Mutations in an antibody Fv designed against a transcriptional repressor

The starting Fv lay across a largely helical face of its target, the C-terminal region of a Flavobacteriaceae transcriptional repressor. All structures and changes in binding described here were predicted, and none was measured. Numbering runs sequentially along the target, heavy chain (HC) and light chain (LC).

Target: MVYPLYNDGNVYTILENTFLNSLKSFSLYEKKHGCPTNNLINEIGDHEKVYQRALKNIIEEWKTALIDLLERGKAENSIKKDISSTAVAVYLISSFEGIRGIRKLYDDDIVINDYLNGLSIYLKQLKH

Starting design: VH: DVKLQESGGGSVKLGGSLKLSCVVSGFSFRYLPMSWVRQTPEKRLELVAVIYYDGREKYYPDNVKGRFTISRDNAENTLYLQMSSLKSEDTALYYCARLPGPFRPDAYWGQGTSVTVSS VL: DIQLTQSPASLAVSLGQRATISCRASQSVILLGHKLLHWYQHKPGQPPKLLIKYISELASGVPARFSGSGSGTDFTLNIHPVEEEDTATYYCQHSLAYPFTFGGGTKLEIK

The two are predicted to dock like this:
């Protein structure tokens, strides 16, 4: 959901909610539209050039939005200033794509809940 | 107070070169993709270049690829468009712009700078 | 590249009536729940102004007489009631994949 990433609220809370909402939204998409491509990058074939460019655009724009949010957090003294916003953004995106793949191996939500707990621990390390 | 101010437009002969500049203030320029969009005399709007925050990712449509180069100076909040091998089809009003994306709805446009390519 | 085809190319509408402008994309501009189509108003001597973002969301400061709708590849901008200040050219634009493209424009005139 695009709106939460640039709200005026607490940066840490925005980060947690954005990933939680993304996981819930994608689960609803799967139920509504069947089994979509779960790993955006790893399942792209060469024959879908426009789809590849669209997924790349989504990932790059997502990275850019996360970087901007993290830099706002640094300016507001809620995020540690000595962290790389680009590195954290890539890590967050990569962890999200990873759990989407891993969740397919399980029938329940235990692994998703473990992921969300790990995410919370990670985000706390960014707090100033 | 968002402000995008283009400069560097003018008249140039076929095959010539021109460099456009855009100074930006009032929003977080440093980490956002930025674009040049032109309005042709036929009133069509065409994106002619986009550059990502770090200057490594750039995109050009085929009709300007190899002739136009977008660049940015994040320290000076300035976006550039180097235009070479200019054709009559490049006659247009050139806008510096931030276009909406999947995660940010911001749309910012300058007033435009006019480029006329004549024989 | 994704082509956006607008219709009509020009439209004359009586004051207070409804103007309807269509935009058709060469392929879906909805991906993973992102609704990547936008509408602009462009008046002479001014830069383009964002009216509608993400198919149907009003941009800040835009009057409620503007509305957007659509799905998949077919999108509509409605202006009701049309006012004299609405004389402009209207463009759809997608942000699915670079290059982002614009529709050919629809010139609205008040008759």
């Amino acid at each position: 959901m695009v709106y939460p990433l640039y709200n005026d609220g607490n940066v840490y809370t925005i980060l947690e909610n954005t990933f939680l909402n993304s996981l819930k939204s994608f689960s609803l998409y799967e139920k509504k539209h069947g089994c979509p491509t779960n790993n955006l990058i790893n399942e792209i074939g060469d024959h879908e050039k426009v789809y590849q460019r669209a997924l790349k655009n989504i990932i790059e724009e997502w990275k850019t939005a996360l970087i901007d949010l993290l830099e706002r957090g640094k300016a507001e003294n809620s995020i540690k200033k000595d962290i790389s916003s680009t590195a954290v953004a890539v890590y967050l995106i990569s962890s999200f794509e990873g759990i989407r793949g891993i969740r397919k191996l399980y029938d329940d939500d235990i692994v998703i809940n473990d992921y969300l707990n790990g995410l919370s621990i990670y985000l706390k390390q960014l707090k100033h | 107070d968002v402000k995008l101010q283009e400069s560097g437009g003018g008249s140039v002969k076929l095959g010539g070169s021109l460099k456009l500049s855009c100074v930006v203030s009032g929003f977080s320029f440093r980490y956002l993709p930025m674009s040049w969009v032109r309005q042709t005399p036929e009133k069509r709007l065409e994106l002619v270049a986009v550059i990502y925050y770090d200057g490594r990712e750039k995109y050009y449509p085929d009709n300007v690829k190899g002739r136009f180069t977008i660049s940015r100076d994040n320290a000076e909040n300035t976006l550039y468009l180097q235009m070479s091998s200019l054709k009559s089809e490049d006659t247009a009003l050139y806008y510096c712009a931030r276009l909406p994306g999947p995660f940010r709805p911001d749309a910012y446009w300058g007033q435009g700078t006019s480029v006329t390519v004549s024989s | 590249d994704i082509q956006l085809t607008q219709s009509p190319a020009s439209l004359a509408v009586s004051l207070g009536q409804r103007a309807t402008i269509s935009c058709r994309a060469s392929q879906s501009v909805i991906l993973l729940g992102h609704k990547l189509l936008h509408w602009y108003q462009h008046k002479p001597g001014q830069p383009p102004k964002l009216l509608i973002k993400y198919i149907s969301e009003l941009a800040s400061g835009v009057p409620a007489r503007f509305s957007g709708s659509g799905s998949g590849t077919d999108f509509t901008l409605n202006i009701h009631p049309v006012e004299e200040e609405d004389t402009a050219t209207y463009y759809c634009q997608h942000s699915l994949a670079y290059p982002f493209t614009f529709g050919g424009g629809t010139k609205l005139e008040i008759k």

HC Phe103 nestled among target Val2, Leu5, Ile58, Glu61 and Trp62, while HC Arg98 formed a salt bridge with Glu61. HC Tyr31 and Tyr53 rested against target Ile67. LC Leu31 covered target Tyr51, Ala54 and Ile58, and the backbone of CDR-L3 hydrogen-bonded to target Arg53 and Asn57. Each candidate was compared with the parent sequence, meaning the best design at that point.

HC Tyr53Val + LC Phe100Leu was predicted to bind worse. The tyrosine had spanned target Lys63, Ile67 and Thr86, whereas valine reached only Thr64. Leucine lost the phenylalanine's contact with target Asn57. Both smaller side chains probably covered too little surface, despite a new salt bridge from LC Asp1 to target Arg53.

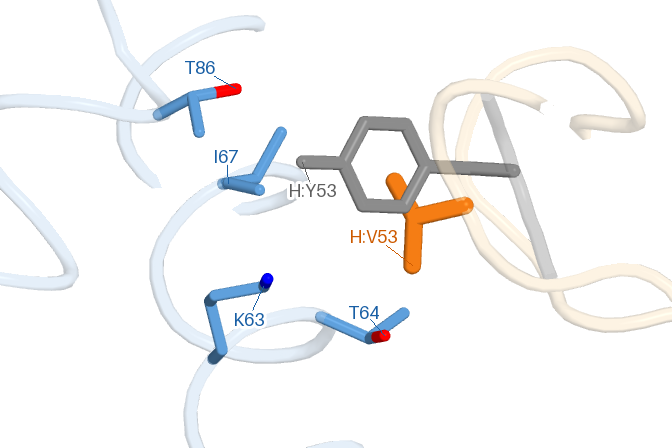
HC Tyr53Val is shown with target Lys63, Thr64, Ile67 and Thr86, with the old side chain gray, the new one orange and the target blue. Only one of the repeated predictions is pictured each time, with dashes for its possible hydrogen bonds; the text counts only contacts that most of the models share.

HC Leu32Thr + HC Pro105Val left predicted binding about the same. Threonine, like leucine, only grazed target Thr64. Valine gave up the proline's contact with target Tyr6, but HC Arg104 picked up that ring while losing its salt bridge to target Asp68. These shifts may have balanced out.

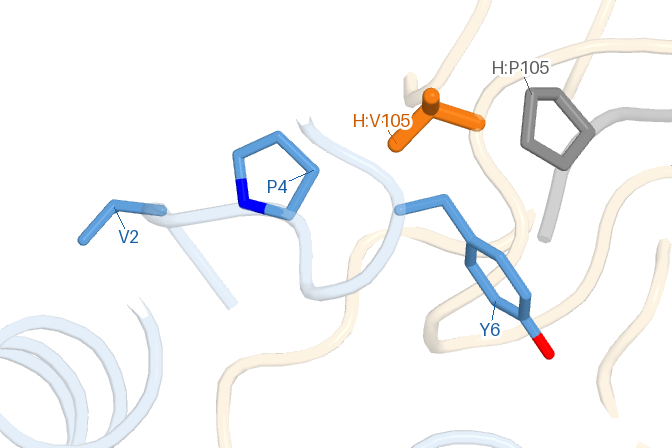
HC Pro105Val is shown with target Val2, Pro4 and Tyr6.

For HC Pro102Asn + HC Phe103Trp, predicted binding was weaker. The original pair had fitted against target Ile58 and Glu61, with the phenylalanine extending to Val2, Leu5 and Trp62. The candidate could not be placed reliably, so its contacts were unknown. Losing proline's rigidity or enlarging the ring may have spoiled the fit.

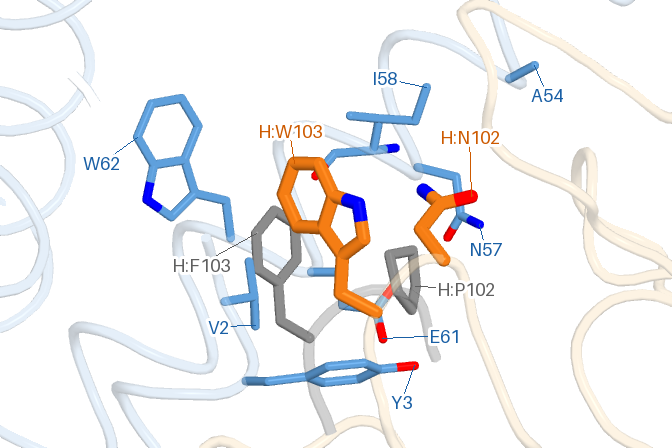
HC Pro102Asn + HC Phe103Trp is shown with target residues including Val2, Ile58, Glu61 and Trp62.

HC Ser28Glu + LC Ala97Pro weakened predicted binding. Proline kept the alanine's contacts with target Arg53 and Ala54. Glutamate lost the serine's hydrogen bond to target Asp68, and its negative charge was plausibly unwelcome near that acidic residue.

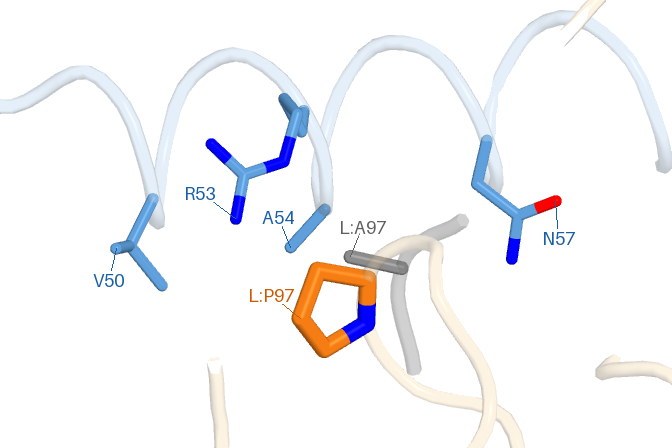
LC Ala97Pro is shown with target Val50, Arg53, Ala54 and Asn57.

HC Gly101Asn + LC Leu32Met was predicted to bind about as well as the parent sequence. Asparagine hydrogen-bonded to target Glu61, which glycine had hardly reached. Methionine, however, left the leucine's place against target Phe26 and Leu40 and merely brushed Leu55 and Arg100, perhaps cancelling any gain.

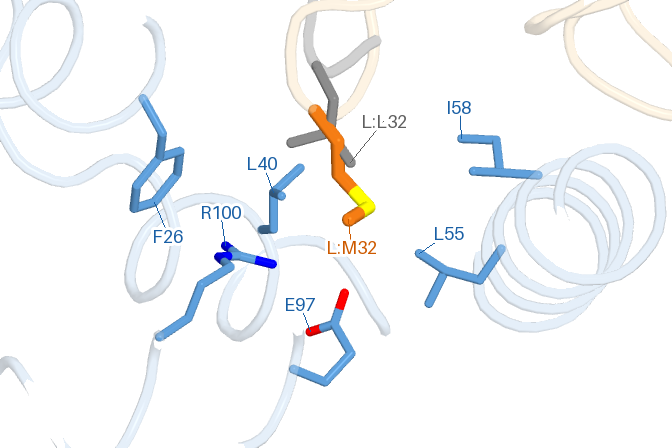
LC Leu32Met is shown with target residues including Phe26, Leu40, Leu55 and Arg100.

With HC Tyr53Gln + HC Pro105Met, the Fv was predicted to bind worse. Flexible side chains replaced a tyrosine that had rested on target Lys63, Ile67 and Thr86 and a proline that had met Tyr6. No dependable arrangement of the complex emerged to explain the result.

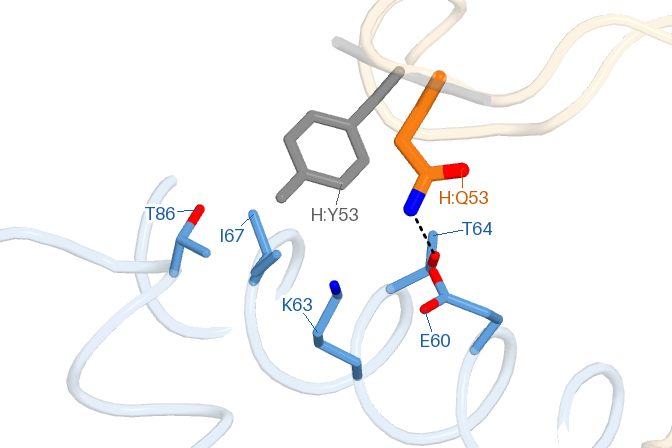
HC Tyr53Gln is shown with target Glu60, Lys63, Thr64, Ile67 and Thr86.

HC Tyr53Gln + LC Leu31Arg made predicted binding far weaker. Its placement was also uncertain, but arginine introduced a charge where leucine had covered the largely nonpolar patch of target Tyr51, Ala54 and Ile58. That mismatch could explain a larger loss than in the previous candidate, which shared the glutamine.

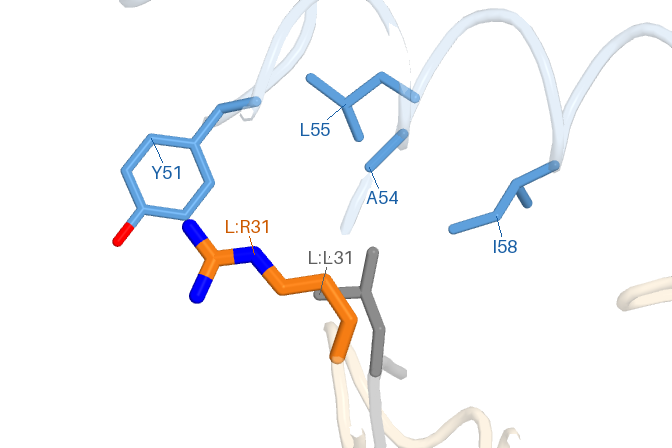
LC Leu31Arg is shown with target Tyr51, Ala54, Leu55 and Ile58.

LC Ala97Phe + LC Phe100Gln made little difference to predicted binding. The new phenylalanine retained the alanine's contacts with target Arg53 and Ala54 and added Val50, while glutamine lost contact with target Asn57. Extra packing at one position may have offset the loss at the other.

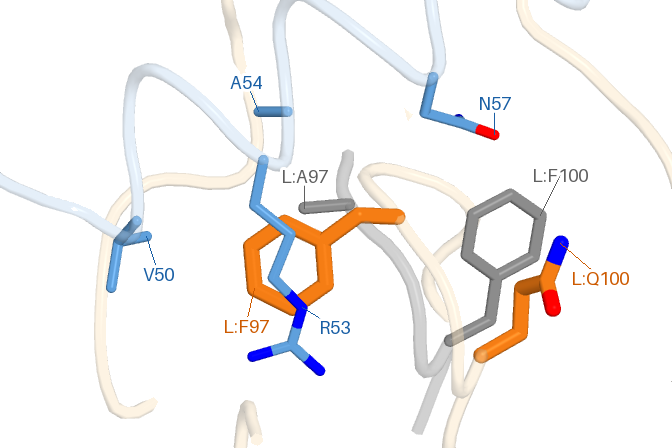
LC Ala97Phe + LC Phe100Gln is shown with target Val50, Arg53, Ala54 and Asn57.

HC Glu57Asn + LC Leu32Glu was predicted to bind better and became the parent sequence. The HC mutation exchanged a salt bridge to target Lys56 for a glancing contact with Glu60. The LC glutamate lost the leucine's contact with target Leu40, but stayed against Phe26 and formed a salt bridge with Arg100. Pairing with that charge, as neither leucine nor methionine could, was a plausible source of the gain, although the mutations were not tested separately.

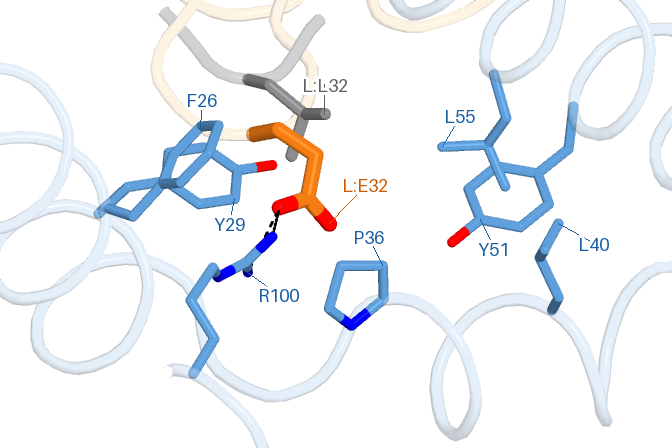
LC Leu32Glu is shown with target residues including Phe26, Leu40 and Arg100.

After HC Ser28Asn + LC Tyr98His, predicted binding was essentially unchanged. Asparagine only skimmed target Asp68, suggesting that the serine's hydrogen bond was dispensable. Histidine lost the tyrosine's packing against target Asn57 but kept the hydrogen bond to Arg53, which came from the backbone.

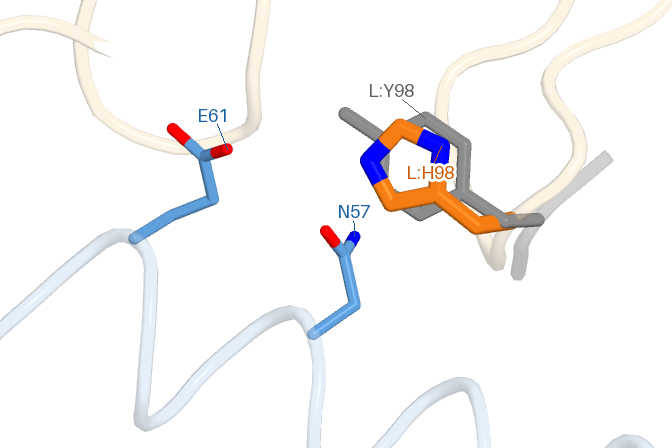
LC Tyr98His is shown with target Asn57 and Glu61.

HC Leu99Phe + HC Arg104Tyr gave stronger predicted binding, and both mutations joined the parent sequence. Arginine had contacted target Ala65 and paired with Asp68. Tyrosine instead lay against target Tyr6, taking over from HC Pro105. Neither side chain at HC position 99 engaged the target consistently. Aromatic packing, an indirect effect on loop shape, or both may have contributed.

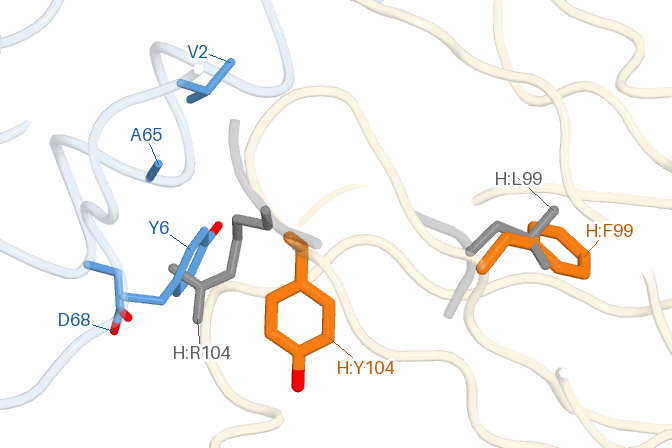
HC Leu99Phe + HC Arg104Tyr is shown with target Val2, Tyr6, Ala65 and Asp68.

The candidate carrying HC Ser28Glu + LC Phe100Leu was predicted to bind worse. Serine made only marginal contact with target Asp68 in this parent sequence, as did glutamate, while leucine again failed to hold target Asn57. Charge repulsion and lost packing were both possible causes.

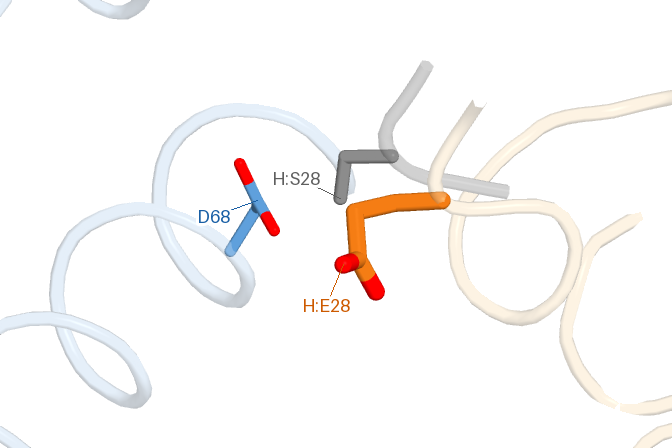
HC Ser28Glu is shown with target Asp68.

For LC Gln27Thr + LC Leu31Ile, predicted binding was weaker. Threonine lost the glutamine's contact with target Val50 and scarcely reached Tyr51. A salt bridge between LC Asp1 and target Arg53, present in the parent sequence, also disappeared. Isoleucine preserved the leucine's contacts with target Tyr51, Ala54, Leu55 and Ile58, so the nearby losses offered the readier explanation, though its different branching could also have mattered.

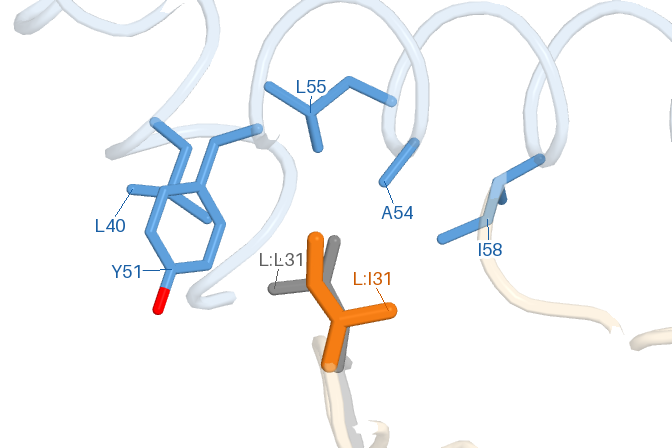
LC Leu31Ile is shown with target Leu40, Tyr51, Ala54, Leu55 and Ile58.

HC Asn57Gly + LC Gln27Glu kept predicted binding at about the same level. Glycine removed an already faint contact with target Glu60, and glutamate touched target Val50 more lightly than glutamine had. Close packing on Val50 from this position therefore did not appear essential.

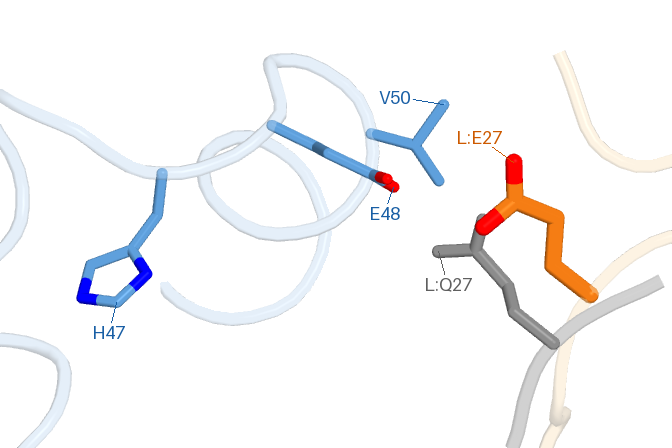
LC Gln27Glu is shown with target His47, Glu48 and Val50.

The best design overall carried HC Glu57Asn + HC Leu99Phe + HC Arg104Tyr + LC Leu32Glu. It was predicted to bind far better than the starting Fv, with moderate confidence in the modelled interface.

Final design: VH: DVKLQESGGGSVKLGGSLKLSCVVSGFSFRYLPMSWVRQTPEKRLELVAVIYYDGRNKYYPDNVKGRFTISRDNAENTLYLQMSSLKSEDTALYYCARFPGPFYPDAYWGQGTSVTVSS VL: DIQLTQSPASLAVSLGQRATISCRASQSVILEGHKLLHWYQHKPGQPPKLLIKYISELASGVPARFSGSGSGTDFTLNIHPVEEEDTATYYCQHSLAYPFTFGGGTKLEIK

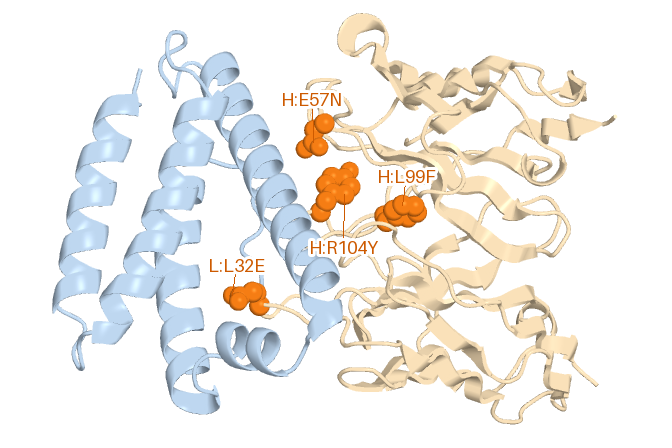
The final complex is shown with the target pale blue, the binder pale orange and the mutated side chains as orange spheres.

Taken together, the predictions favored keeping nonpolar side chains on the target's hydrophobic patches: LC Leu31 on Tyr51, Ala54, Leu55 and Ile58, HC Pro102 on Ile58, and HC Phe103 among Val2, Leu5 and Trp62. Aromatic rings at HC positions 31 and 53 covered target Ile67, and HC Tyr104, introduced with HC Phe99, met target Tyr6. The favored polar contacts joined HC Arg98 to target Glu61, LC Glu32 (introduced with HC Asn57) to target Arg100, and the CDR-L3 backbone to target Arg53 and Asn57. Because all mutations came in pairs, the warnings were tentative for any single position. The predictions argued most strongly against arginine at LC position 31 combined with loss of HC Tyr53. They also disfavored other candidates lacking that tyrosine, glutamate at HC position 28, leucine at LC position 100, HC Pro102Asn + HC Phe103Trp, and LC Gln27Thr + LC Leu31Ile.